The target is a P-II family nitrogen regulator from an uncultured Methanospirillum species.

Target sequence: MKKIEAVIKPDRLPVVLDKISKIEHGSISYYDTWYRRISGDFTENLNQERNAHGFFYKTKVEMTVDDEQVDLAIHALCEGGYNGGGCDGRIFVMPVEQSLRIKSPESSDFHL

Starting binder sequence: MVRRIDIDLDVPEELVPEVIERLAGAAEDLIRDDDEVDEVELVLRLRRLDDGRWVLRATFYITS

Predicted structure:
């Protein structure tokens, strides 16, 4: 199982959610963020609006997927998030060591 | 290699701009002070609580 954390342009969220809906995934959440990329080079000049502190408004999308679905999820995020204007976003993929449901203590004793 | 670090801060409203600039400065310092760090991506989530406090979560994605 992998966790995927993506930063996308806010106006691309509906397209991204539509594409992701066609993939089997564990959980999905999203929220508004301020985003900045800092490298050893100069900050890129971008057409996207910045706030007063030099951050871009981005939407962070978080989801879990089985290993078999990772490539499909990445493609959905790329296709949905791409707008051709630079700073279209970033995708981070990380392993999930355990994923456990919160269960009633009385009713669940199977760990298989 | 990517490292992920979360920092949660309770921030008075009047200090939010200064805290944001300090967090950006910390990301710049990571690149300057460590030759192995190529890039830092800083993602901020800012929420106002019902009691008027601001909670700021800073996520650093550090690429080496």
């Amino acid at each position: 199982m992998k966790k995927i954390e993506a930063v996308i342009k806010p106006d691309r969220l509906p397209v991204v959610l539509d594409k992701i809906s066609k993939i089997e995934h564990g959980s999905i959440s999203y929220y508004d963020t301020w985003y900045r990329r800092i490298s050893g080079d100069f900050t890129e000049n971008l057409n996207q609006e910045r706030n007063a502190h030099g951050f871009f408004y981005k939407t962070k999308v978080e989801m879990t997927v089985d290993d078999e679905q990772v490539d499909l999820a990445i493609h959905a995020l790329c296709e949905g998030g791409y707008n051709g204007g630079g700073c279209d976003g970033r995708i981070f993929v990380m392993p999930v060591e355990q994923s456990l449901r919160i269960k009633s203590p009385e009713s669940s004793d199977f760990h298989l | 290699m990517v490292r992920r670090i979360d920092i949660d801060l309770d921030v008075p409203e009047e200090l939010v701009p200064e805290v944001i600039e300090r967090l950006a400065g910390a990301a710049e310092d990571l690149i300057r002070d460590d030759d192995e760090v190529d890039e830092v991506e800083l993602v901020l989530r800012l929420r106002r609580l019902d009691d008027g406090r601001w909670v700021l979560r800073a996520t650093f994605y550090i690429t080496s």

Every structure and every change in binding described here is computed from a model of the interface, not measured.

When p.Glu39Leu + p.Val40Ser is applied to the starting design, the first parent, predicted binding weakens sharply. In the binder's second strand, Glu39 forms salt bridges with target Arg37 and Arg90, while Val40 pairs backbone to backbone with target Ile38. Leucine lacks the charge and serine favors strands less than valine, but the variant cannot be placed reliably, so its contacts are unknown.

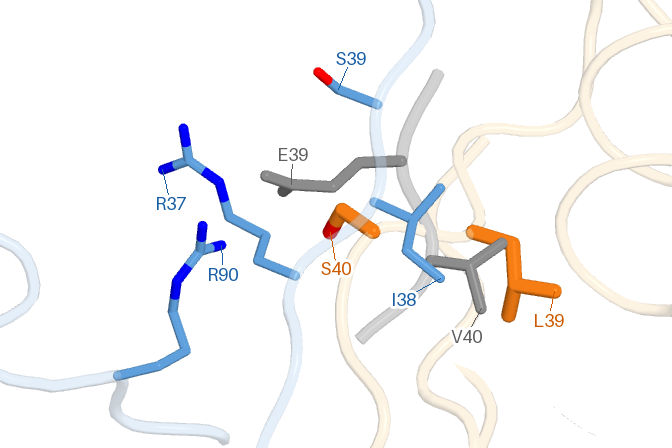
p.Glu39Leu + p.Val40Ser laid onto the parent's pose near target Arg37, Ile38 and Arg90, with old side chains gray, new ones orange and target residues blue. Each close-up shows one of several predicted models, with close polar atoms joined by dashes; only those that persist from model to model count as bonds in the text.

The next step, p.Glu28Gln + p.Leu44Gln, is also predicted to weaken binding greatly. On the binder's helix, position 28 loses its salt bridge to target Arg36. On the strand, Gln44 keeps the backbone hydrogen bond to target Trp34 but gives up leucine's side-chain contact with Trp34 and Phe55. A polar amide probably suits these aromatic rings poorly.

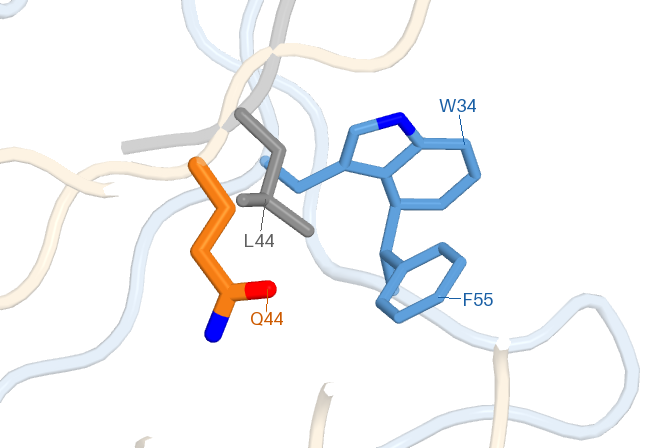
p.Leu44Gln beside target Trp34 and Phe55.

If p.Ala24Ile + p.Glu41Asp is introduced, binding is expected to improve, and this variant becomes the parent. Ile24 reaches from the helix to target Phe55, which alanine only grazes. The shorter Asp41 retains the hydrogen bond to target Tyr35 and the salt bridge to Arg90. Binder Glu21 gains a hydrogen bond to target His53, although Glu28 loses its bridge to Arg36. Added hydrophobic contact with the charge preserved is a plausible explanation, but neither substitution can be credited alone.

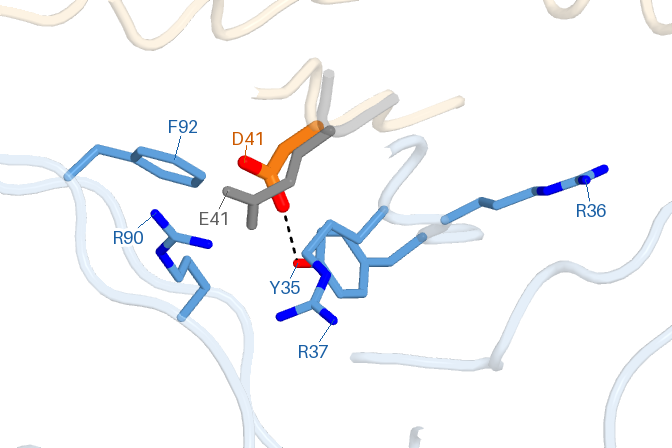
p.Glu41Asp among target Tyr35, Arg37, Arg90 and Phe92.

The p.Val40Tyr + p.Tyr61Phe variant's modelled grip is far looser than the parent's. Tyr61, in the binder's third strand, hydrogen-bonds to target Glu5 and Lys60. Phenylalanine still meets target Phe92 but has no hydroxyl for those bonds, and binder Arg4 loses close contact with Glu5 and Met94. Tyr40 keeps the backbone bond without adding a contact.

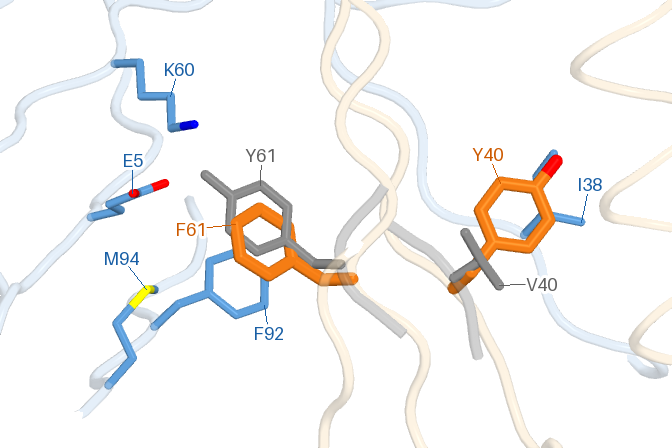
p.Val40Tyr + p.Tyr61Phe with target Glu5, Ile38, Lys60 and Phe92.

For the p.Glu28Trp + p.Leu42Tyr variant, predicted affinity declines steeply. Trp28 gains contact with target Ile38 and Ser39, and Tyr42 preserves leucine's backbone bond to target Arg36 and its contact with Phe55. The contacts do not explain the loss; the larger rings may crowd the binder's helix against its strand.

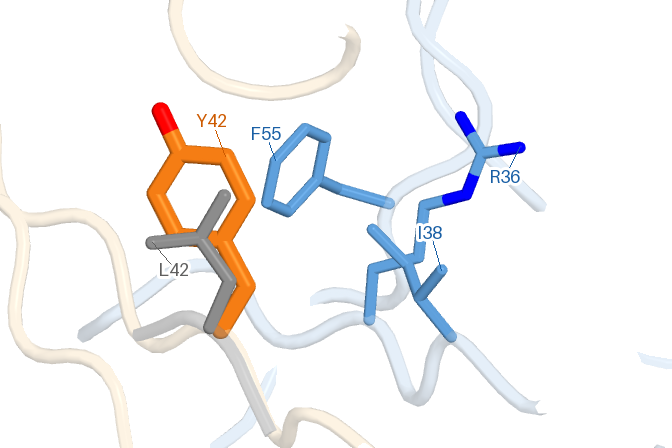
p.Leu42Tyr near target Arg36, Ile38 and Phe55.

When p.Met1His + p.Asp35Pro is applied, predicted binding should persist essentially unchanged, and the parent stays. Neither the binder's first residue nor this loop position holds a lasting contact with the target, before or after.

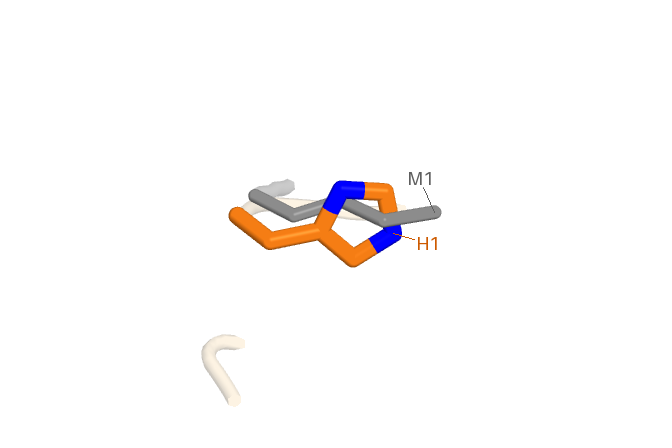
p.Met1His, with no target residue close enough to draw.

Placing p.Ile24Gln + p.Asp41Ser in the binder weakens computed binding. Gln24 remains against target Phe55 and adds a hydrogen bond to Arg36. Ser41 still bonds to target Tyr35 but loses Arg37 and the salt bridge to Arg90, while binder Glu21 leaves His53. The new hydrogen bond apparently cannot make up for these losses.

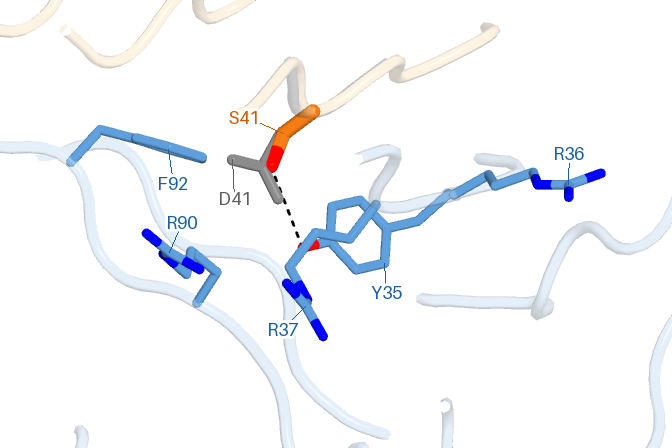
p.Asp41Ser among target Tyr35, Arg37 and Arg90.

If p.Val40Tyr + p.Arg45Thr is introduced, binding is expected to weaken greatly. The backbone bond from position 40 to target Ile38 survives, as does the contact from position 45 to target Tyr31, so the contacts offer no explanation. Tyr40 has now accompanied a large loss with different partners, which casts suspicion on it.

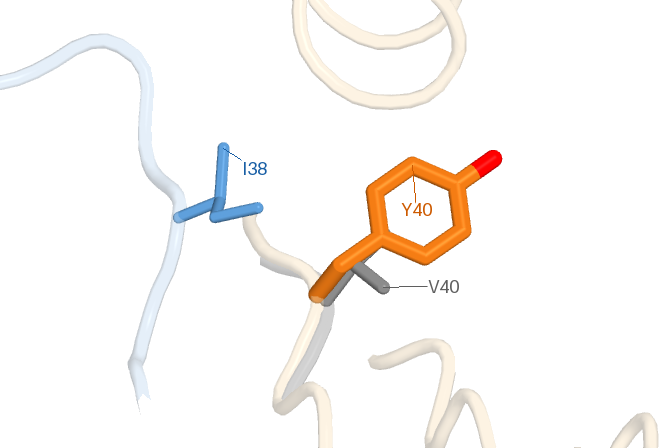
p.Val40Tyr beside target Ile38.

The p.Leu44Gln + p.Arg45Ser variant's predicted grip is looser than the parent's. Gln44 keeps its backbone bond and this time touches both target Trp34 and Phe55, while Ser45 trades target Tyr31 for Thr33. Proximity alone may not suffice: burying an amide beside aromatic rings costs it favorable bonds to water.

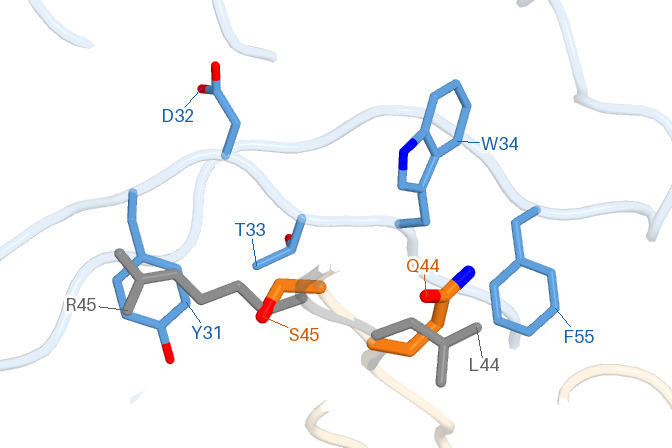
p.Leu44Gln + p.Arg45Ser with target Tyr31, Thr33, Trp34 and Phe55.

For the p.Ile20Thr + p.Ile31Val variant, computed affinity holds steady, and the parent is retained. On the helix, Thr20 still lies against target His53 and Phe55, and Val31 keeps target Ile38 while also touching Ser39. Both positions seem to tolerate a smaller branched side chain.

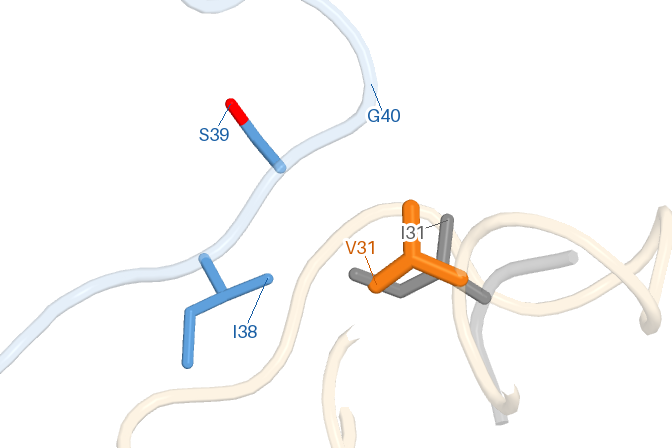
p.Ile31Val near target Ile38, Ser39 and Gly40.

When p.Val40Lys + p.Leu42Phe is applied, predicted binding weakens sharply. Both backbone bonds remain, and the new side chains add contact with target Ile38 and Arg36, respectively. As with the earlier bulky residues at these positions, the contacts do not account for the result. A poorer fit within the binder is one possibility.

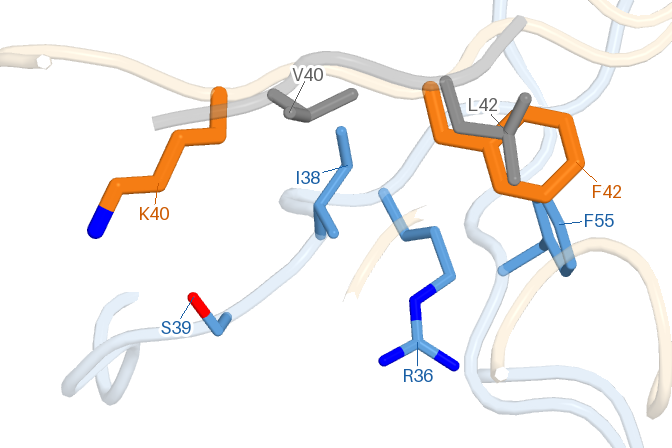
p.Val40Lys + p.Leu42Phe with target Arg36, Ile38 and Phe55.

With p.Tyr61Gln + p.Thr63Val in the binder, modelled binding is again much weaker. Gln61 keeps the hydrogen bond to target Glu5 and contact with Phe92 but misses Lys60, and binder Arg4 loses its close fit with Glu5 and Met94. Val63, like threonine, only skims the target. A flexible amide appears to be an incomplete replacement for a hydroxyl held on a rigid ring.

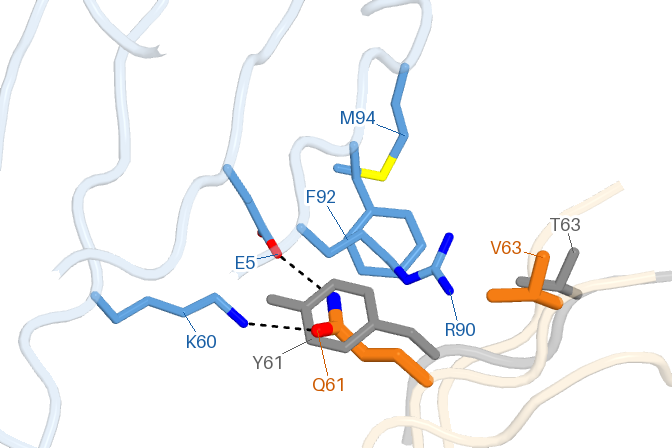
p.Tyr61Gln + p.Thr63Val with target Glu5, Lys60, Arg90 and Phe92.

If p.Glu21Asp + p.Tyr61Val is introduced, binding is expected to fall steeply. Asp21 preserves the hydrogen bond to target His53. Val61 touches target Phe92 but bonds to neither Glu5 nor Lys60, making it the likelier cause. Every replacement of Tyr61 so far forfeits the bond to Lys60.

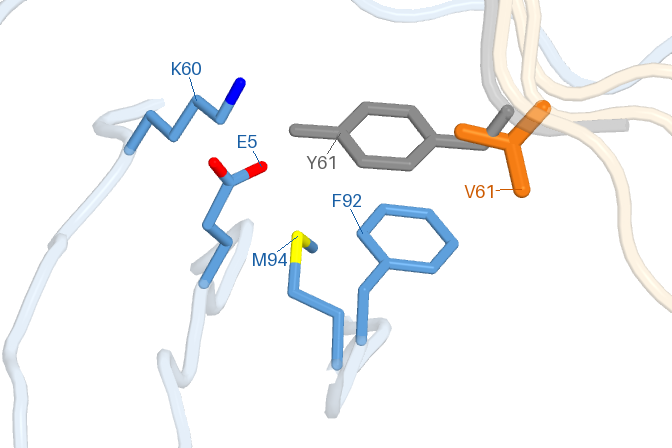
p.Tyr61Val near target Glu5, Lys60 and Phe92.

The p.Glu21His + p.Ile24Asp variant's predicted grip is no tighter or looser than before, so the parent stands. His21 lets go of target His53, and Asp24 exchanges contact with target Phe55 for a salt bridge to Arg36. Binder Glu28 also regains its bridge to Arg36, and Ile20 returns to target Trp34. These gains may offset the losses, suggesting that the helix can engage this surface in more than one way.

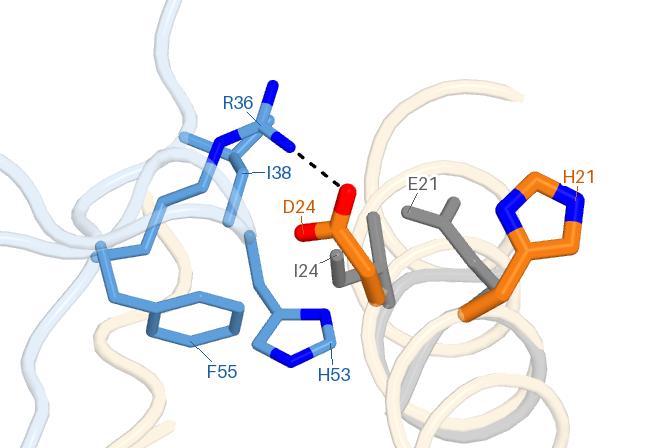
p.Glu21His + p.Ile24Asp with target Arg36, His53 and Phe55.

For the p.Ala27Leu + p.Val43Ile variant, predicted affinity declines. Leu27 reaches from the helix to target Ile38. On the strand, Ile43 keeps target Thr33 but trades Tyr35 for Val7 and Lys60. Extra bulk may disturb a close fit, though the contacts do not show which substitution is responsible.

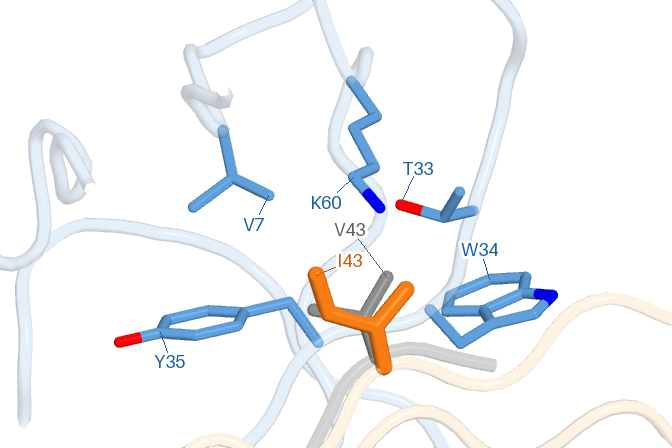
p.Val43Ile among target Val7, Thr33, Tyr35 and Lys60.

When p.Arg4Lys + p.Glu21Asp is applied, predicted binding should stay about level, and the parent is kept. Lys4, in the first strand, preserves the salt bridge to target Glu5 and contact with Met94, while Asp21 still bonds to target His53. The tolerance of Asp21 here further implicates Val61 in the earlier loss.

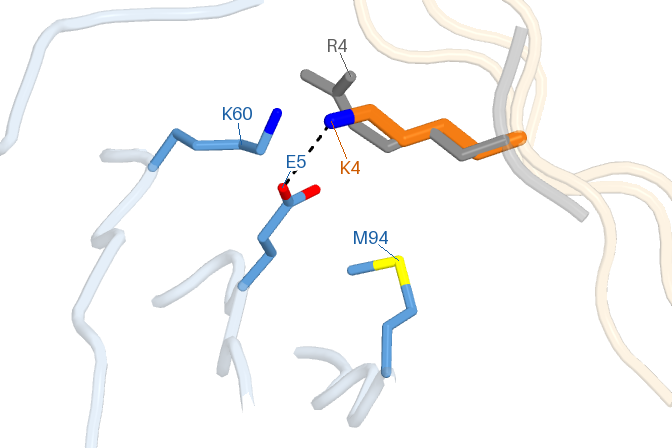
p.Arg4Lys near target Glu5, Lys60 and Met94.

Introducing p.Ile24Thr + p.Asp41Met greatly weakens computed binding. Thr24 only brushes target Phe55, and binder Glu21 loses His53. Met41 lies against target Tyr35, Arg90 and Phe92 but forms neither the hydrogen bond nor the salt bridge. Together with the serine variant, this suggests that position 41 needs its carboxylate, although position 24 changes in both.

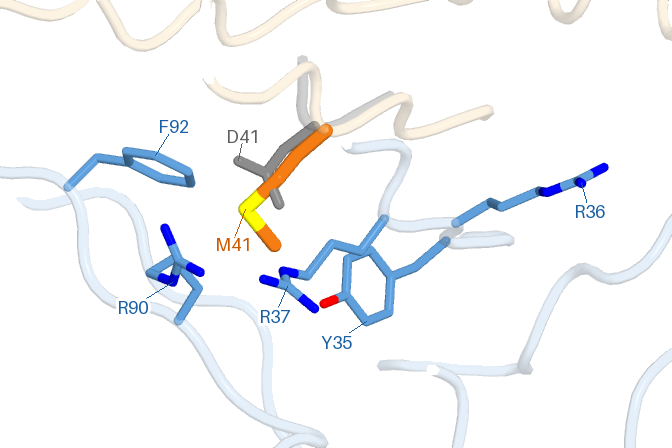
p.Asp41Met among target Tyr35, Arg90 and Phe92.

If p.Val2Leu + p.Glu39Val is introduced, binding is expected to improve, and the variant becomes the parent. Leu2 settles against target Phe92, which valine hardly reaches. Val39 gives up the salt bridge to target Arg90 but stays against Arg37 and Ser39, and binder Asp41 now bridges both arginines. Better hydrophobic contact and valine's preference for strands may each contribute. Charge at position 39 appears dispensable here, which raises suspicion of Ser40 in the first step.

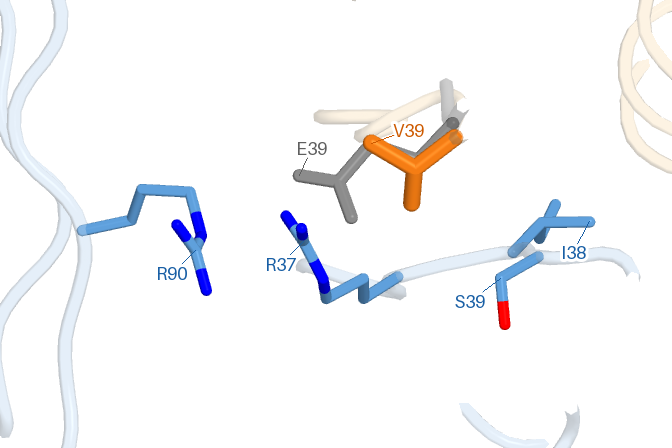
p.Glu39Val near target Arg37, Ser39 and Arg90.

This parent is the best design overall, carrying p.Val2Leu + p.Ala24Ile + p.Glu39Val + p.Glu41Asp. It is predicted to bind far better than the starting design, through a confidently modelled interface.

Final binder sequence: MLRRIDIDLDVPEELVPEVIERLIGAAEDLIRDDDEVDVVDLVLRLRRLDDGRWVLRATFYITS

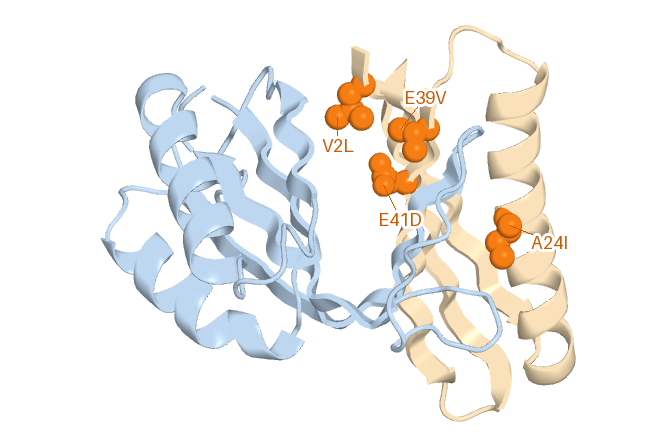
The final complex, with the target pale blue, the binder pale orange and side chains that differ from the start as orange spheres.

The predictions favor a binder whose strand pairs with target Ile38, Arg36 and Trp34 through the backbone of Val40, Leu42 and Leu44, all medium-sized aliphatic residues. They favor an acid at binder position 41 for target Tyr35, Arg37 and Arg90, tyrosine at 61 for Glu5, Lys60 and Phe92, and a positive charge at 4 for Glu5. The best design adds leucine at 2 against target Phe92 and valine at 39 beside Arg37. Its helix covers target Phe55 with Ile24, although aspartate facing Arg36 is tolerated there, and positions 20, 21 and 31 also allow some variation.

Since the substitutions come in pairs, individual preferences remain inferences. The predictions argue against replacing Val40 or Tyr61, putting an aromatic ring at 42 or glutamine at 44, removing the charge at 41, and enlarging 27 and 43 together. Extra contact with this target does not by itself bring better predicted binding.